# A helical minibinder against TsaE

This site on TsaE, a tRNA threonylcarbamoyladenosine biosynthesis protein from the Bacteroidota/Chlorobiota group, mixes greasy side chains with charges and exposed backbone. A binder must cover the nonpolar surface without stranding polar groups away from water. Every structure and outcome here is computed, and none rests on a binding measurement.

Target: MKVYTSKSQEETIEIGKRYAADLSPGSVIGLKGNLGTGKTQFVKGIASYFHVSEIVNSPTFLIVNEYFADYGLFKGLKIFHFDLYRINNPEELTTIGFDEYINDKSSISLIEWSDIAEKYLNRHLKTVTFGYGENENERIIETE

Starting 67-residue binder: RSQKEWEALFRFAKVVKELAETGELDLSEEEKEMLKEAWKKNKEDLEEFLKERGLYETVLKMLELIA

Each design is compared with the template, the best binder so far.

## The binder's loop and first helix

Under D26N, predicted binding is better, and this becomes the template. Neither Asp nor Asn at this binder loop position holds a steady target contact. Elsewhere, binder Phe49 leaves target Phe74, binder Arg53 loses a backbone hydrogen bond, and binder Lys17 nears the like-charged target Lys2. The contacts do not explain the gain.

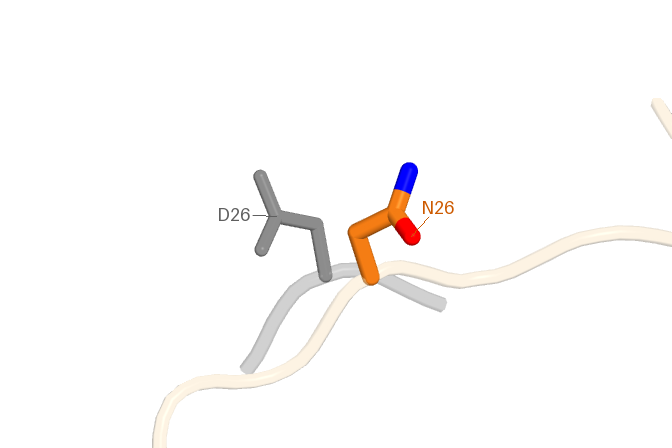
D26N, with no target residue near enough to draw; close-ups show old side chains gray, new ones orange and target residues blue. Here and below, any dashes link polar atoms that lie close in one sampled model; the text follows the consensus of the predictions, so the two can differ.

The predicted effect of F10W + K17L is strongly negative. In the template, binder Phe10 nestles among target Leu23, Ser24, Pro25, Phe50, Phe74, Leu77 and Ile108, while binder Lys17 forms a salt bridge with target Asp22. The variant cannot be placed reliably. An indole may overfill that pocket, and leucine cannot pair with an acid, but the two effects are inseparable here.

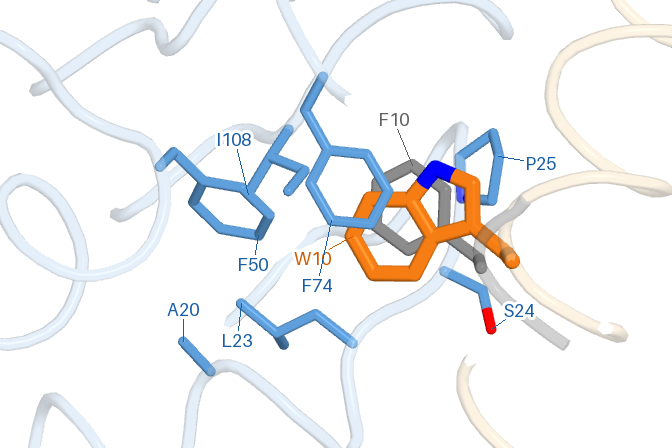
F10W amid target Leu23, Pro25, Phe50, Phe74 and Ile108.

For Q3N + L46M, the computed verdict is beneficial, and both substitutions enter the template. Binder residue 3 still lies against target Lys105, and residue 46 against target Leu73. Binder Trp6 gains a hydrogen bond to target Ser106, while binder Phe12 and Ala13 reach target Leu73 and Phe74, respectively. The first helix may sit more snugly, though neither substitution can take sole credit.

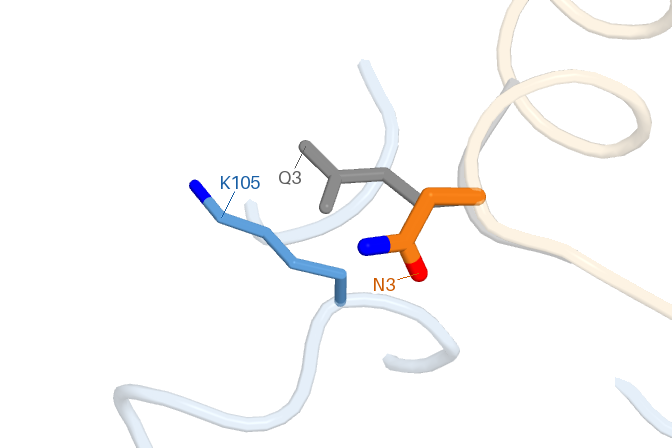
Q3N beside target Lys105.

## Around target Pro25 and Phe74

Under W6Y + D45E, modelled binding is much worse. Binder Tyr6 keeps most of the tryptophan's packing partners and trades the bond to target Ser106 for hydrogen bonds to the backbone of target Lys75, Gly76 and Leu77. Binder Glu45, like the aspartate, meets target Gly72 and Leu73. Binder Ala13 loses target Phe74, and binder Lys14 its bond to target Ser24. New hydrogen bonds may be poor compensation for the broad indole, although D45E could share the blame.

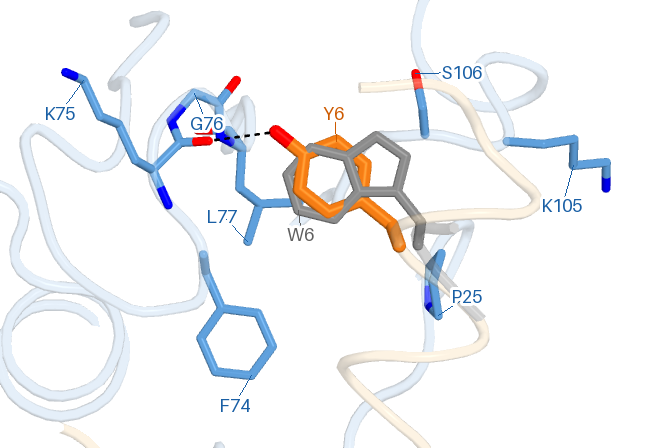
W6Y with target Pro25, Phe74, Lys75, Gly76, Leu77 and Ser106.

The effect of F10I on predicted binding is sharply negative. The binder loses the ring that occupies the target's hydrophobic pocket, and no dependable pose emerges. Isoleucine is greasy too, but shorter and branched near the backbone, which suggests that the pocket selects for shape.

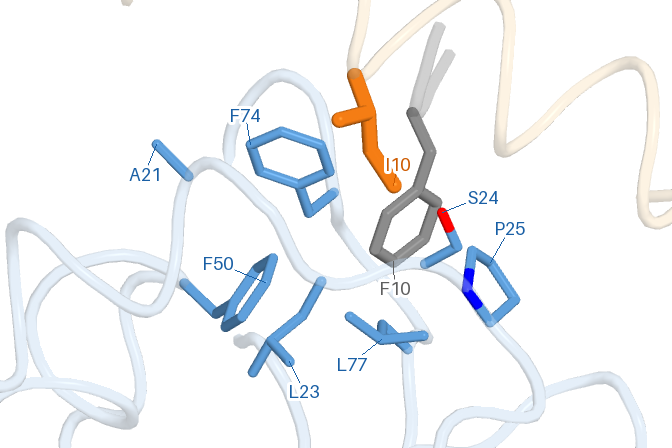
F10I among target Leu23, Pro25, Phe50, Phe74 and Leu77.

The L9H variant is predicted to be severely detrimental. Binder Leu9 rests on target Leu73 in the template; with histidine, the binder's placement is uncertain. A polar imidazole is probably a poor partner for that hydrocarbon surface.

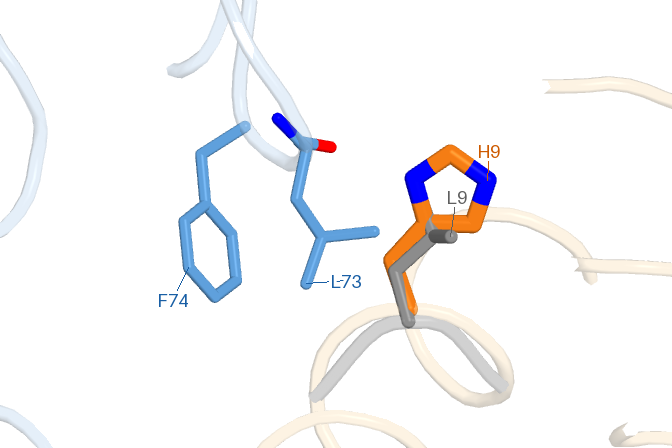
L9H next to target Leu73 and Phe74.

## The polar rim

With E7Q + K14M, binding is expected to be worse. Binder Gln7 leans more fully on target Pro25, while binder Met14 stays against target Asp22 but drops the lysine's hydrogen bond to target Ser24. Binder Asn3 gains a bond to the backbone of target Lys105, but binder Trp6 loses its bond to target Ser106 and binder Leu9 leaves target Leu73. Those losses may dominate, and either substitution could be responsible.

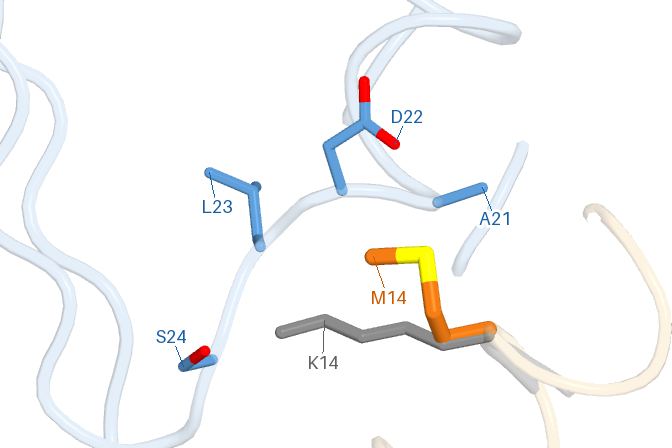
K14M near target Ala21, Asp22, Leu23 and Ser24.

The computed effect of E7D is neutral, so the template stands. Either acid at binder position 7 only grazes target Pro25, leaving little to lose by shortening it.

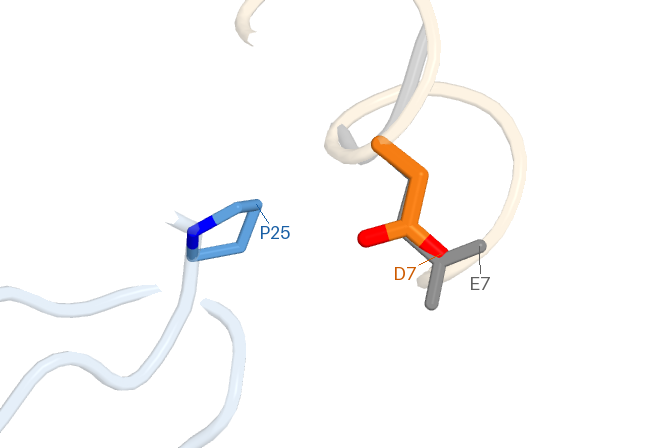
E7D beside target Pro25.

For E52D, the modelled verdict is inconsequential, and binder Glu52 stays. Its light touch on target His51 disappears with the shorter aspartate, so that contact probably contributes little.

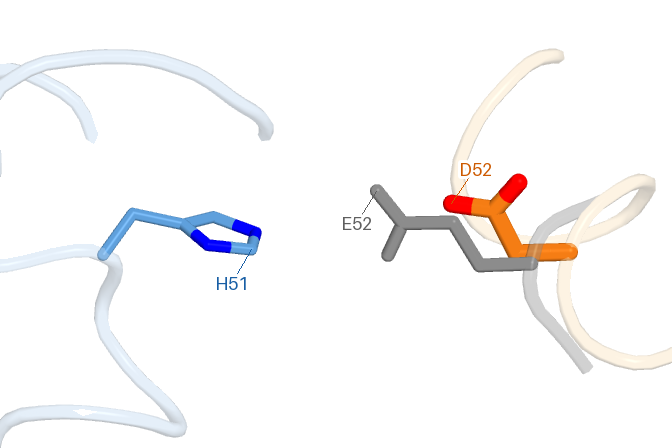
E52D near target His51.

## The second helix and the interface edges

Under L50F, predicted binding improves, and the substitution joins the template. Binder Leu50 has no persistent target contact, whereas the new ring brushes target Leu73. Binder Leu9, Asn42 and Phe49 pick up target Phe74, Leu73 and His51, respectively, while the contacts gained earlier by binder Trp6, Phe12 and Ala13 lapse. The benefit may be indirect, with the larger side chain adjusting how the helices sit.

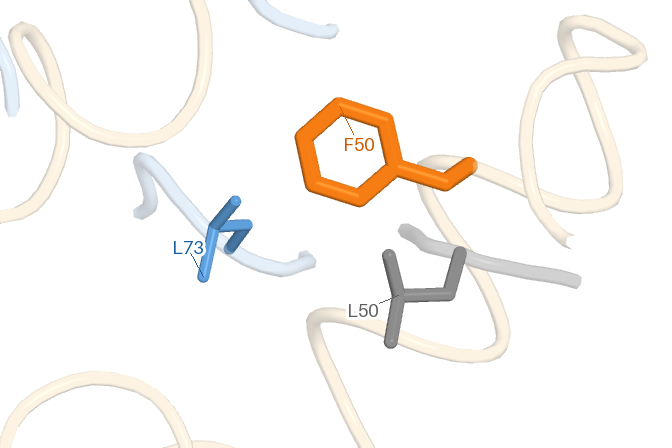
L50F with target Leu73.

The expected effect of R53E is neutral, and it is not kept. Binder Arg53 hydrogen-bonds to target His51 and the backbone of target Tyr49. Glutamate instead lies against that tyrosine and forms a salt bridge with the target's own Lys17, while binder Leu9 loses target Phe74. The exchange appears roughly even.

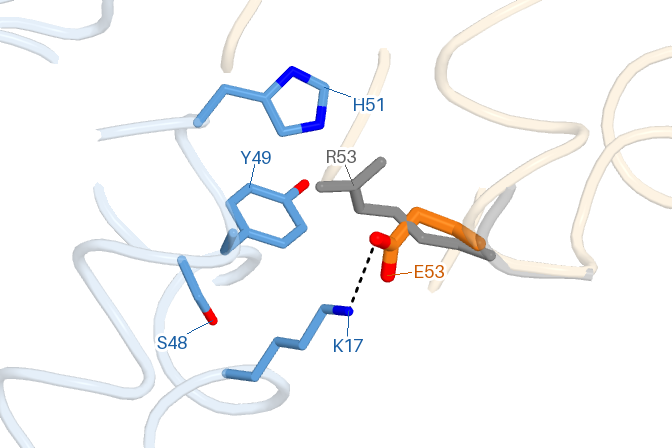
R53E among target Lys17, Ser48, Tyr49 and His51.

The N3D variant comes out as inconsequential in the prediction, so binder Asn3 remains. Both side chains rest against target Lys105, and the added negative charge yields no salt bridge.

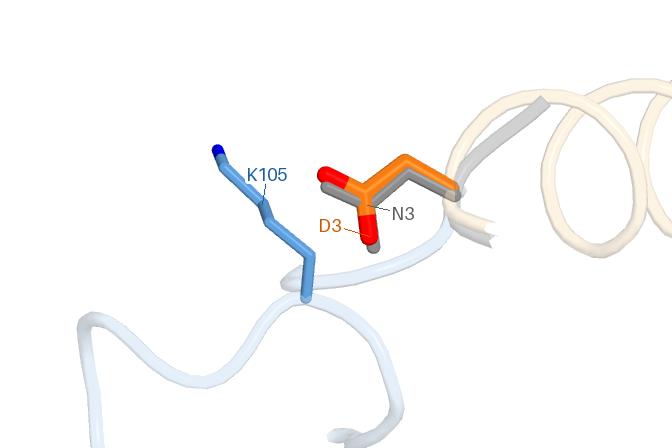
N3D alongside target Lys105.

Under R53P, computed binding is essentially unaffected, and the template is unchanged. Proline gives up the arginine's hydrogen bonds, and binder Glu52 loses its bond to target His51. As with R53E, these polar links seem dispensable, perhaps because water can replace them.

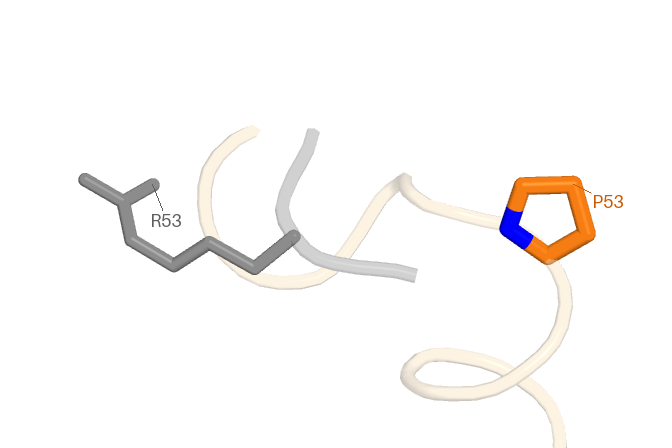
R53P, with the old binder overlaid on the new pose and no target residue near enough to draw.

## Target Leu73 and the neighbouring pocket

The modelled effect of N42L is negative. Binder residue 42 contacts target Leu73 as either asparagine or leucine, but binder Asp45 now loses target Gly72. That hardly settles the cause, though more hydrocarbon beside target Leu73 evidently need not help.

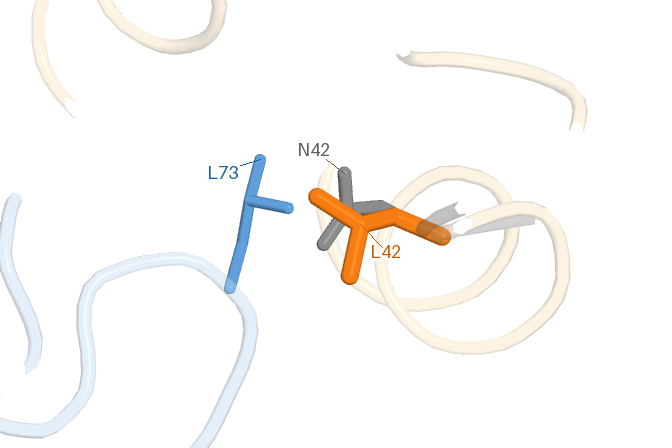
N42L against target Leu73.

For F10D, the predicted verdict is heavily detrimental. The binder's well-enclosed phenyl ring gives way to a small carboxylate, and no trustworthy pose results. Aspartate would presumably underfill the pocket and pay dearly for shedding its water.

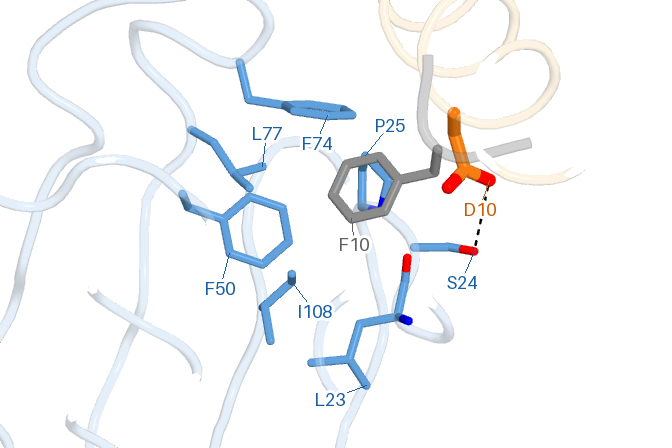
F10D amid target Leu23, Pro25, Phe50, Phe74, Leu77 and Ile108.

Under L9A, binding is predicted to be worse. Binder Leu9 spans target Leu73 and Phe74, whereas alanine reaches only Leu73. Taken with L9H, this suggests that the position needs both reach and nonpolar character.

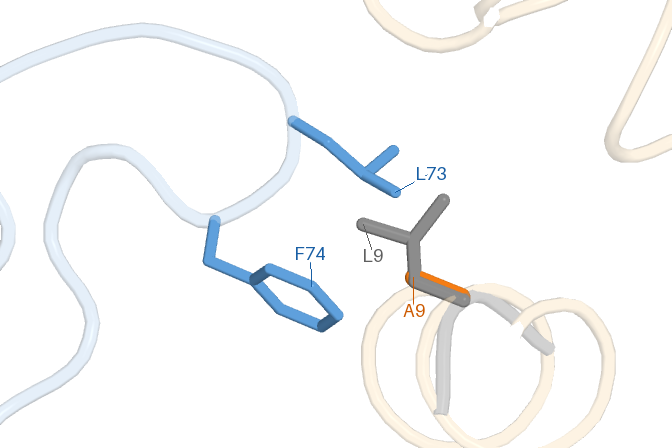
L9A facing target Leu73 and Phe74.

## Around target Asp22

The computed effect of K17A is neutral, and the template keeps its lysine. Binder Ala17 merely skims target Ala21, surrendering the salt bridge to target Asp22 and the bond to the backbone of target Arg18. It also escapes target Lys2, and binder Lys14 takes over the bridge, though binder Glu18 approaches the same acid. These changes may cancel, which points toward F10W as the likelier problem in the earlier pair.

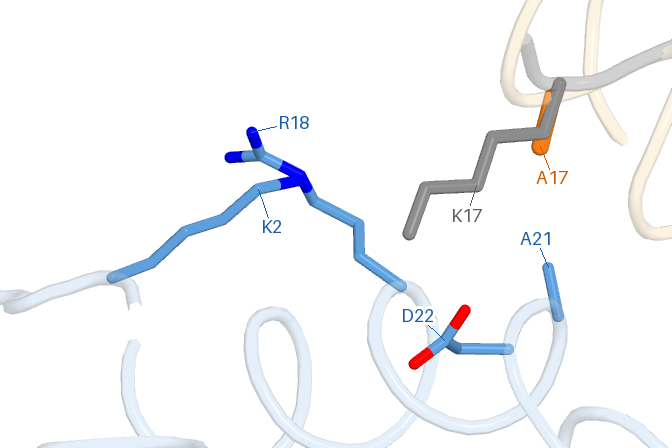
K17A with target Lys2, Arg18, Ala21 and Asp22.

The K14F variant is modelled as inconsequential and is not carried forward. Like the lysine, binder Phe14 lies against target Asp22, which binder Glu18 again approaches. An aromatic ring probably gains little on this polar surface.

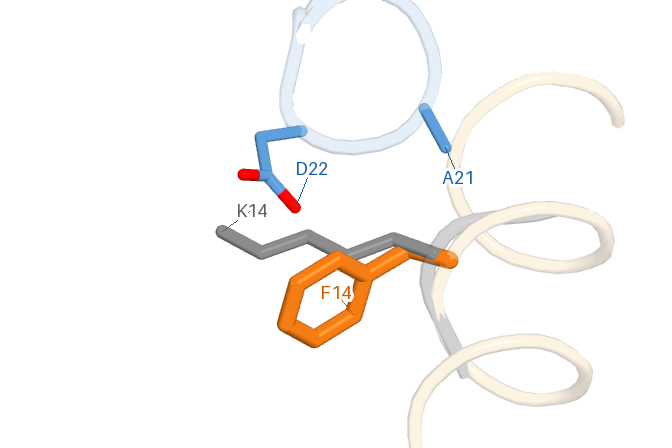
K14F beside target Ala21 and Asp22.

## The interface as a whole

The best design carries Q3N + D26N + L46M + L50F and is predicted to bind far better than the start, with a confidently modelled interface.

Final binder: RSNKEWEALFRFAKVVKELAETGELNLSEEEKEMLKEAWKKNKEDMEEFFKERGLYETVLKMLELIA

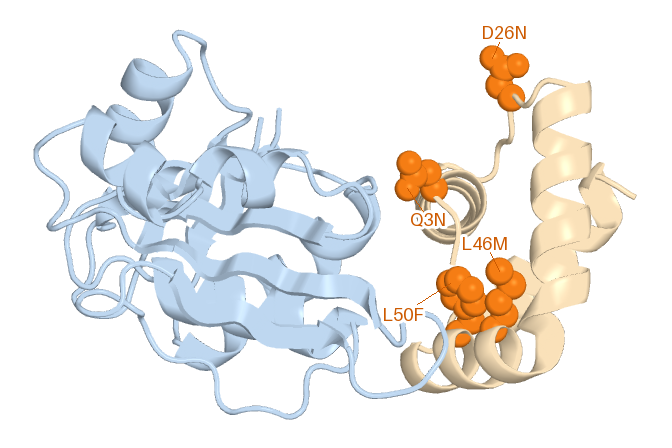
The final complex, with the target pale blue, the binder pale orange and side chains that differ from the start as orange spheres.

The predictions favor a hydrophobic core on the binder's first helix: Phe10 in the pocket lined by target Leu23, Phe50, Phe74, Leu77 and Ile108, and Leu9 across target Leu73 and Phe74. They probably also favor binder Trp6 beside target Pro25, although it is only tested in a pair. From the second helix, binder Asn42, Asp45, Met46 and Phe49 surround target Leu73, with binder Phe50 apparently in support.

The favored substitutions all lie outside the first helix's core, and binder positions 3, 7, 14, 17, 52 and 53 each tolerate some change. The predictions argue against reshaping or charging binder Phe10, making Leu9 smaller or polar, and replacing Asn42 with leucine.